Designing a minibinder against the mS41 SAM domain-containing protein

The binder covers a patch of short helices and connecting loops, with both nonpolar and charged side chains, on the small ribosomal subunit protein mS41 SAM domain-containing protein of Rhodosorus marinus. All structures and binding outcomes here are computed predictions, and none comes from an experiment.

Target sequence: MPPKPKAVRYNQHTYALFRNYVPKVPIGEVNLYGFLKSIGLEHEHSKFKSFRQLVEIRFTPYSTNVLKTMGMGVKDRKRLIRHLEVYRRGLMPRHYAHFHRMTPETDPDNL

Starting binder, 69 residues: SLDDKDLFSDKQMDKVLKELMKVAKAGGSEKEADKVIKKAAKKAKNPPRGIRKLRFDFRILANYAALQQ

Predicted structure:
Amino acid sequence: MPPKPKAVRYNQHTYALFRNYVPKVPIGEVNLYGFLKSIGLEHEHSKFKSFRQLVEIRFTPYSTNVLKTMGMGVKDRKRLIRHLEVYRRGLMPRHYAHFHRMTPETDPDNL
Amino acid sequence: SLDDKDLFSDKQMDKVLKELMKVAKAGGSEKEADKVIKKAAKKAKNPPRGIRKLRFDFRILANYAALQQ
């Protein structure tokens, strides 16, 4: 469960986002495909080597430009960067639990 | 604005990253990437605050390029 809103600097809009998020899984245990699936970006899975590499994009001041150079569209870049920031702040999508062991080969949507 | 403290505009950054992607796709080393970064930094009035992170950006692009082969 995320911390109570009065203990953080977030406004009510940020707190409403917590209803769709759970405490993050440690970085070394996150399934890259499953994470991307949980945010609707599984079609970009082949661009990344690992979840750790994905999180590392958040550390560059030019993350949007890097993703653009990798061929990612503007809407997908914004969505990815938003969720990487959520992950940096200790949270991840609630639905990740449904996909945490999924691979491209086991995904029903690819069959 | 924040642009007064950054020497790379969005267009300049896109240009540098395109050059780094060419190096990555050619299988070039970090040493060749450093030459691209140093050239871009010399054209700037002041070194951009993110210049050291461009080597990190190159590693991301190199991993991407390897996955596409």

At the start, the binder's second helix lies against target Tyr62 and Asn65 to Thr69, while its fourth helix reaches across to target Ser46 to Lys49. Each mutant is made from, and compared with, the best design so far, called the template. Mutations always refer to the binder.

1. K53L replaces a fourth-helix lysine that rests against target Pro61. The mutant's interaction is predicted to keep about the strength of the template, which stays unchanged. Leu53 also rests on Pro61, and binder Asp10 loses its hydrogen bond to target Asn65. Either side chain can probably offer the proline ring enough hydrocarbon.

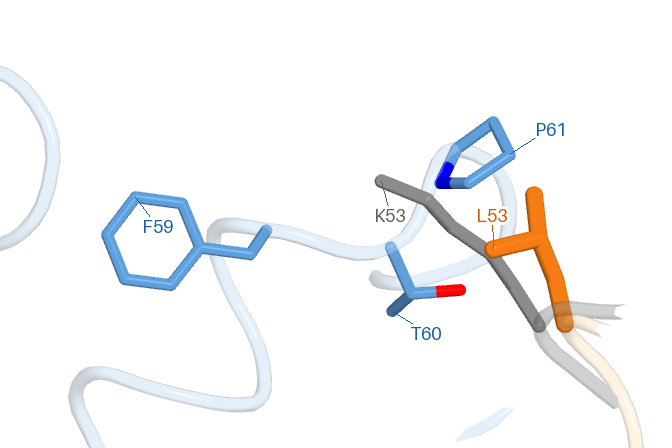
K53L beside target Phe59, Thr60 and Pro61, with the old side chain gray, the new one orange and target residues blue. These views use one predicted model apiece and draw its polar contacts as dashes; only those that persist from model to model count as bonds in the text.

2. D6Y+L17V+D57Y+I60P alters three interface residues and Asp6, which has no steady contact. Leu17 touches target Asn65, Val66 and Thr69; Asp57 bonds to Thr60 and touches Val66; Ile60 meets Ile57 and makes a backbone hydrogen bond to Gln53. The set is a large setback for predicted binding. No reliable binding arrangement emerges. Proline may disrupt the fourth helix, but the four effects cannot be separated.

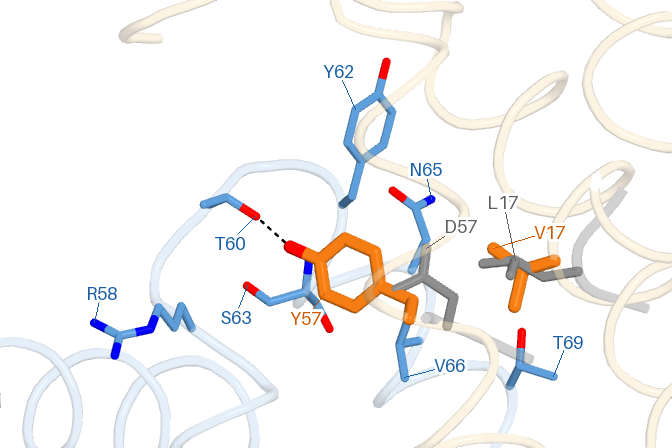
D57Y and L17V near target Thr60, Tyr62, Asn65, Val66 and Thr69.

3. Q68N shortens a side chain near the binder's C-terminus that hydrogen-bonds to the backbone of target Ser46. Predicted binding is worse than the template's. Asn68 keeps that bond and even adds another to Ser46, so the contacts do not explain the loss.

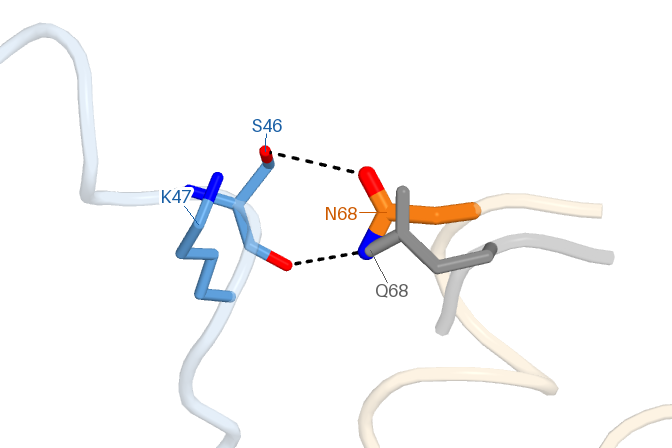
Q68N beside target Ser46 and Lys47.

4. F8M+D10G+M13L+D14N changes the second helix and the loop before it. Phe8 grazes target Tyr62, Met13 touches Tyr62 and Asn65, both aspartates bond to Asn65, and Asp14 forms a salt bridge with Lys68. Computed binding trails the template's by a wide margin. Met8 and Leu13 keep the old contacts, and binder Ile60 gains target Val66. However, Gly10 loses its contact, and Asn14 holds Asn65 but not Lys68. The lost polar contacts may contribute, as may glycine's tendency to loosen a helix.

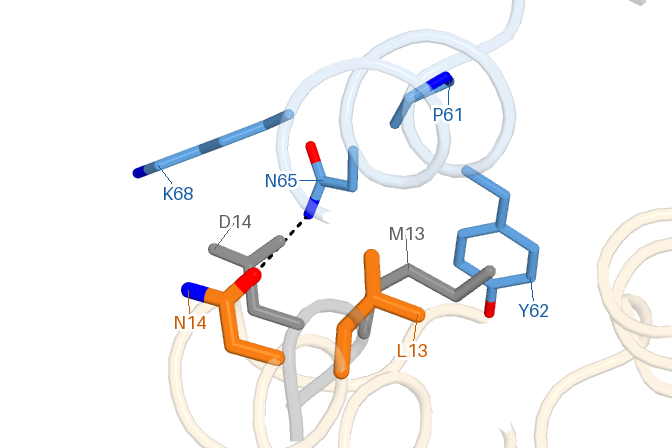
M13L and D14N near target Tyr62, Asn65 and Lys68.

5. M21K replaces a second-helix methionine lying against target Thr69. Predicted recognition of the target is far poorer than in the template, and the model cannot place the mutant with confidence. Lysine is similarly long and flexible, so its charge is the likely problem at this nonpolar contact.

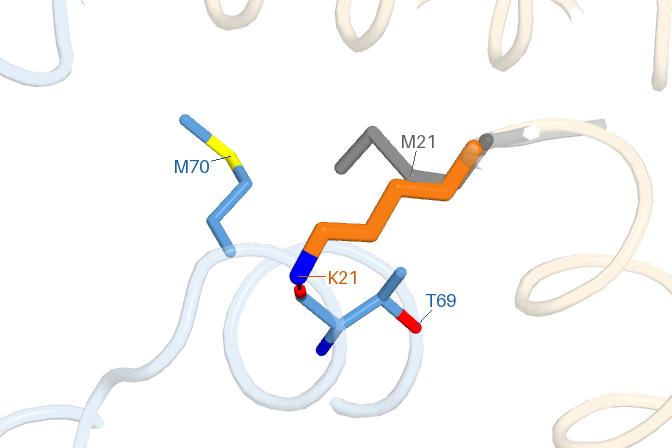
M21K beside target Thr69 and Met70.

6. D6E+L67M changes Asp6, which lacks a steady partner, and Leu67, which covers target Phe48 and Lys49. The pair produces looser predicted binding than the template. Glu6 still has no partner, while Met67 shifts to Ser46. Leaving the Phe48 and Lys49 surface may be the cost, though neither mutation is tried alone.

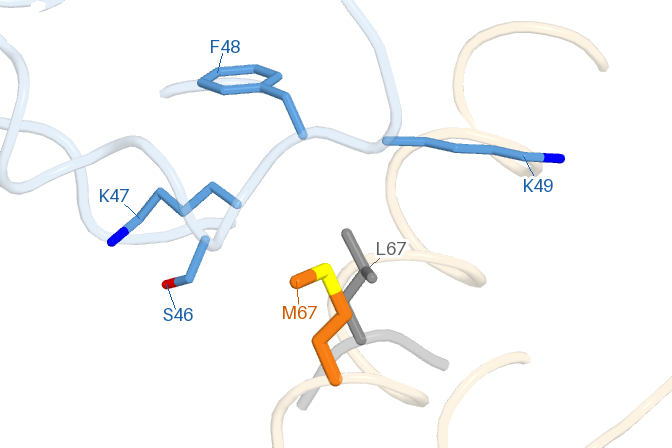
L67M near target Ser46, Lys47, Phe48 and Lys49.

7. D6E+D14N+D57F+Y64F combines the free position 6 with three polar contacts. Asp14 engages target Asn65 and Lys68, Asp57 bonds to Thr60 beside Val66, and Tyr64 lies on Lys47 and Met70, bonding to the latter's backbone. The interaction gains predicted strength, and this mutant becomes the template. Phe57 spreads over target Thr60, Tyr62 and Val66. Glu6 grazes Tyr62, to which binder Leu7 gains a backbone hydrogen bond. Asn14 keeps only Asn65, Phe64 keeps its packing without the hydrogen bond, and binder Leu67 loses target Lys49. Added nonpolar burial plausibly outweighs the lost polar bonds, but the credit belongs to the whole set.

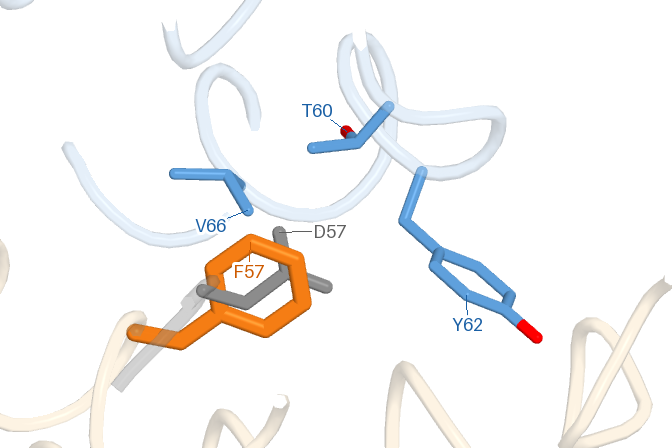
D57F beside target Thr60, Tyr62 and Val66.

8. D4E+D10S+F64L+L67I changes Asp4, which brushes target Pro61; Asp10, bonded to Asn65; Phe64, on Lys47 and Met70; and Leu67, on Phe48. These mutations are a severe setback for predicted binding. The complex has no dependable modelled arrangement. Losing the ring at 64 and placing a beta-branched residue at 67 could spoil the fit of the fourth helix, although the other mutations may matter too.

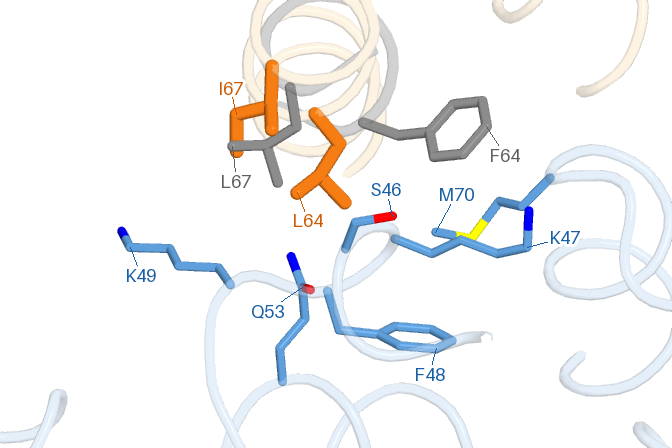
L67I and F64L, laid onto the earlier design's pose, near target Lys47, Phe48, Lys49 and Met70.

9. F8Y+L17I+F57M+N63R alters Phe8, which now packs against target Tyr62 and makes a backbone bond to it, along with Leu17 on Asn65, Val66 and Thr69, Phe57 on Thr60, Tyr62 and Val66, and Asn63 on Lys49. Binding is predicted to be much worse than the template's. The binder's placement is uncertain. Arg63 might repel target Lys49, and two residues that share target Val66 change shape at once.

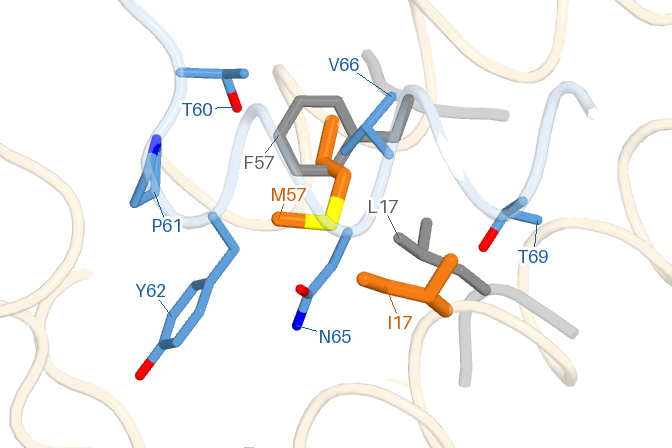
L17I and F57M near target Thr60, Tyr62, Asn65, Val66 and Thr69.

10. L17Q changes only the leucine seated among target Asn65, Val66 and Thr69. Modelled binding falls far behind the template's, with no convincing docked structure. An amide probably pays to shed water here without finding good partners. Valine and isoleucine also appeared in poorly faring mutants, so leucine's shape may matter as well, though those cases include other mutations.

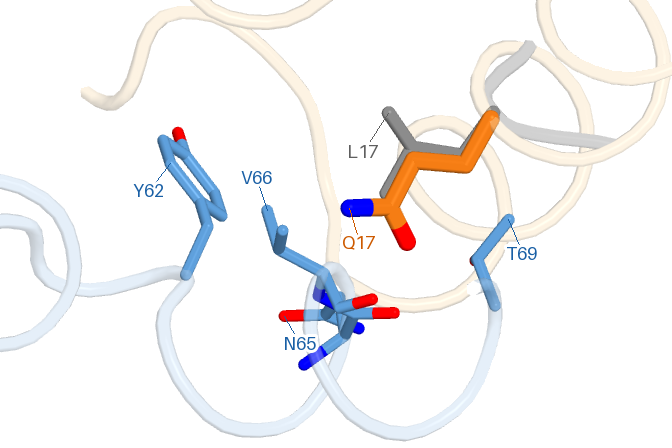
L17Q, laid onto the earlier design's pose, near target Tyr62, Asn65, Val66 and Thr69.

11. E6I+M13A replaces Glu6, which only skims target Tyr62, and Met13, which spans Tyr62 and Asn65. Predicted recognition is much poorer than in the template. Ile6 has no steady contact, and Ala13 reaches only Tyr62. Binder Leu54 gains Tyr62, but Leu7 loses its bond to it and Leu61 leaves target Thr69. The small alanine may leave a gap that unsettles neighbouring contacts.

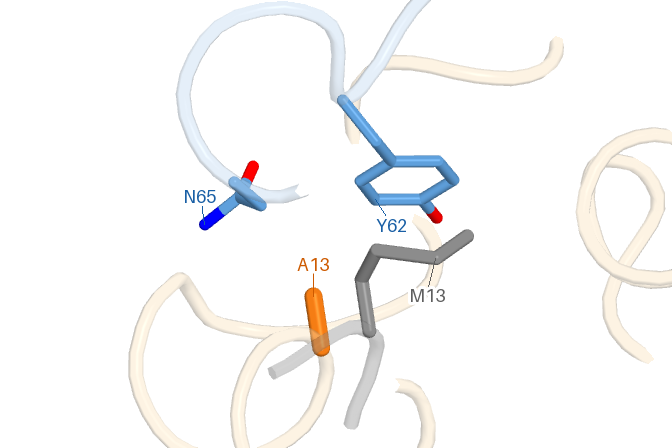
M13A beside target Tyr62 and Asn65.

12. F8I+M21F swaps out Phe8, on target Tyr62, and Met21, on target Thr69. The pair produces far looser computed binding than the template. Ile8 keeps the backbone bond but no longer packs on the tyrosine, while Phe21 still meets Thr69. Binder Leu7 and Gln68 lose their bonds to target Tyr62 and Ser46. The missing ring at 8 or the added bulk at 21 may shift the whole binder.

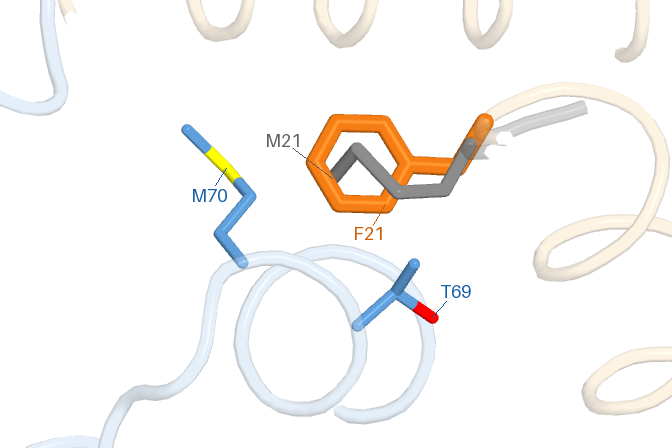
M21F beside target Thr69 and Met70.

13. K53L returns on the current template, where Lys53 makes only a glancing contact with target Thr60. The interaction is predicted to gain strength, and the mutation is carried forward. Leu53 now lies on target Tyr62, whereas in mutant 1 it met Pro61. It probably extends the nonpolar cluster of binder Phe8 and Phe57 around that ring. The value of a mutation can thus depend on its surroundings.

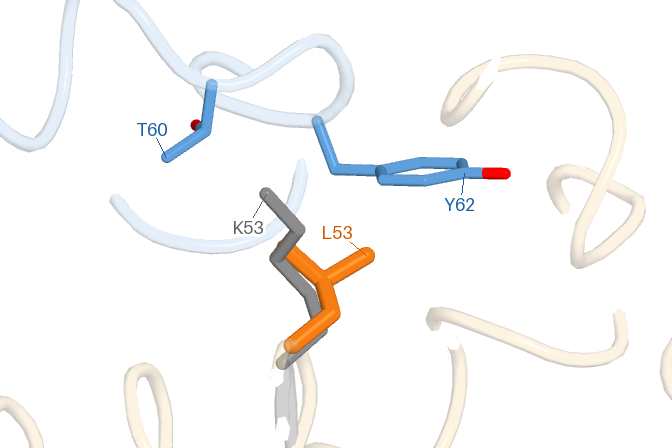
K53L beside target Thr60 and Tyr62.

14. L61K replaces a fourth-helix leucine in contact with target Thr69. It is a major setback for predicted binding, and no trustworthy complex is obtained. As with M21K, the likely cause is a charge forced into the nonpolar packing around Thr69.

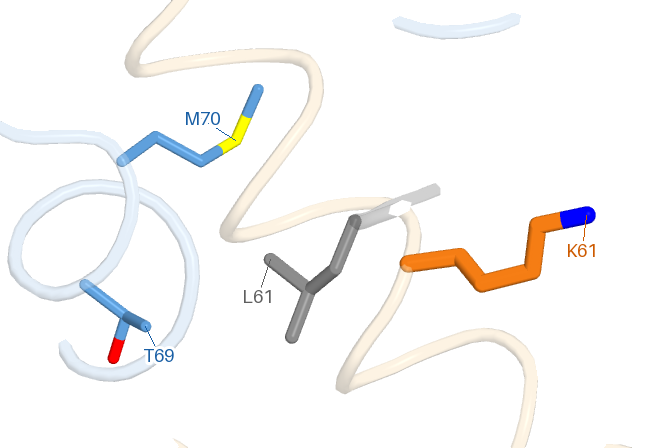
L61K, laid onto the earlier design's pose, near target Thr69 and Met70.

15. N63D+L67M changes Asn63, against target Lys49, and Leu67, against target Phe48. Predicted binding is better than the template's, and both mutations are kept. Asp63 adds a salt bridge to Lys49, and Met67 covers both Phe48 and Lys49, unlike in mutant 6. The acid may hold the lysine where methionine can pack along it, but their separate shares are unknown.

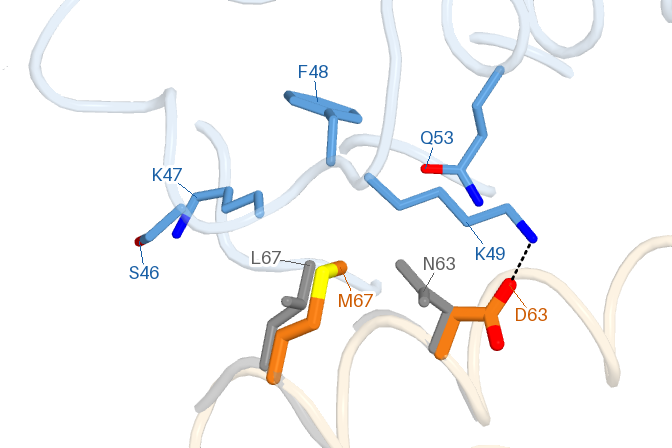
L67M and N63D near target Phe48, Lys49 and Gln53.

16. D4L+L53F alters Asp4, which now touches target Pro61 and makes a backbone bond to Tyr62, and Leu53, which lies on Tyr62. Computed binding lags far behind the template's. Leu4 keeps the old contacts, but Phe53 moves to Pro61, and binder Asp10 loses its bond to target Asn65. Another ring may not fit beside Tyr62, though an effect of D4L cannot be excluded.

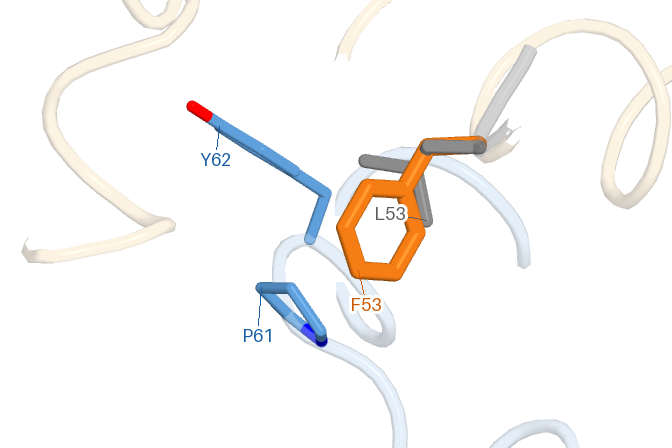
L53F beside target Pro61 and Tyr62.

17. D10L+M13R+F56M+F64R replaces Asp10, bonded to target Asn65; Met13, on Tyr62 and Asn65; Phe56, on Glu56 and Thr60; and Phe64, on Lys47 and Met70. Predicted recognition is far poorer than in the template. No binding mode is well supported. Two arginines enter packed sites, one beside target Lys47, which could explain the loss, but no mutation is isolated.

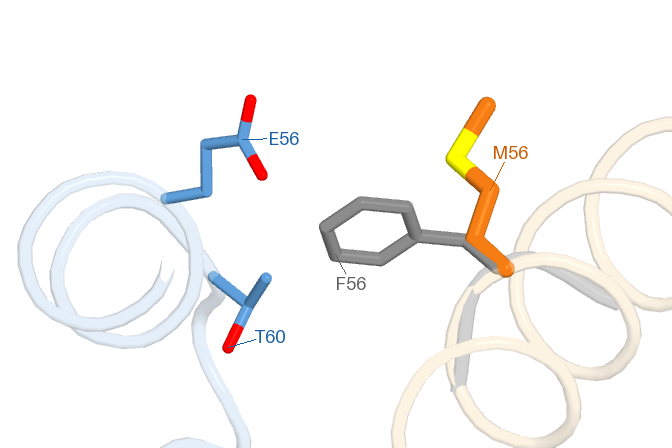
F56M, laid onto the earlier design's pose, near target Glu56 and Thr60.

The best design overall is mutant 15, carrying D6E+D14N+K53L+D57F+N63D+Y64F+L67M. Its interface is modelled with confidence, and its predicted binding is far better than that of the starting binder.

Final binder: SLDDKELFSDKQMNKVLKELMKVAKAGGSEKEADKVIKKAAKKAKNPPRGIRLLRFFFRILADFAAMQQ

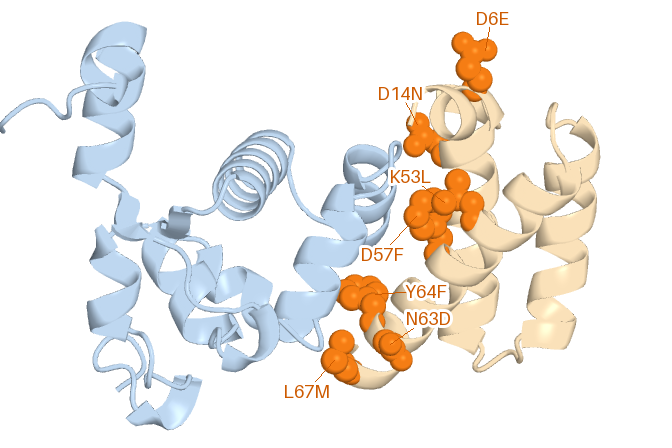
The final complex, with the target pale blue, the binder pale orange and the side chains that differ from the start as orange spheres.

The predictions favor a binder that surrounds target Tyr62 with nonpolar side chains, here Phe8, Met13, Leu53 and Phe57, backed by main-chain hydrogen bonds from Asp4, Lys5 and Phe8. At target Thr69 they favor the uncharged, aliphatic Leu17, Met21 and Leu61. Further along the fourth helix, the best design sets Phe56 on target Glu56 and Thr60, Ile60 on Gln53, Ile57 and Met70, and Phe64 on Lys47 and Met70.

Polar groups are favored where they have partners: Asp10 and Asn14 at target Asn65, glutamine rather than asparagine at 68 for target Ser46, and Asp63, together with Met67, at target Lys49. The clearest things to avoid are lysine at binder positions 21 and 61 and glutamine at 17. Less certainly, because they come only in combinations, the predictions disfavor a small residue at 13, a ring at 21 or 53, proline at 60, and arginine facing the target's lysines.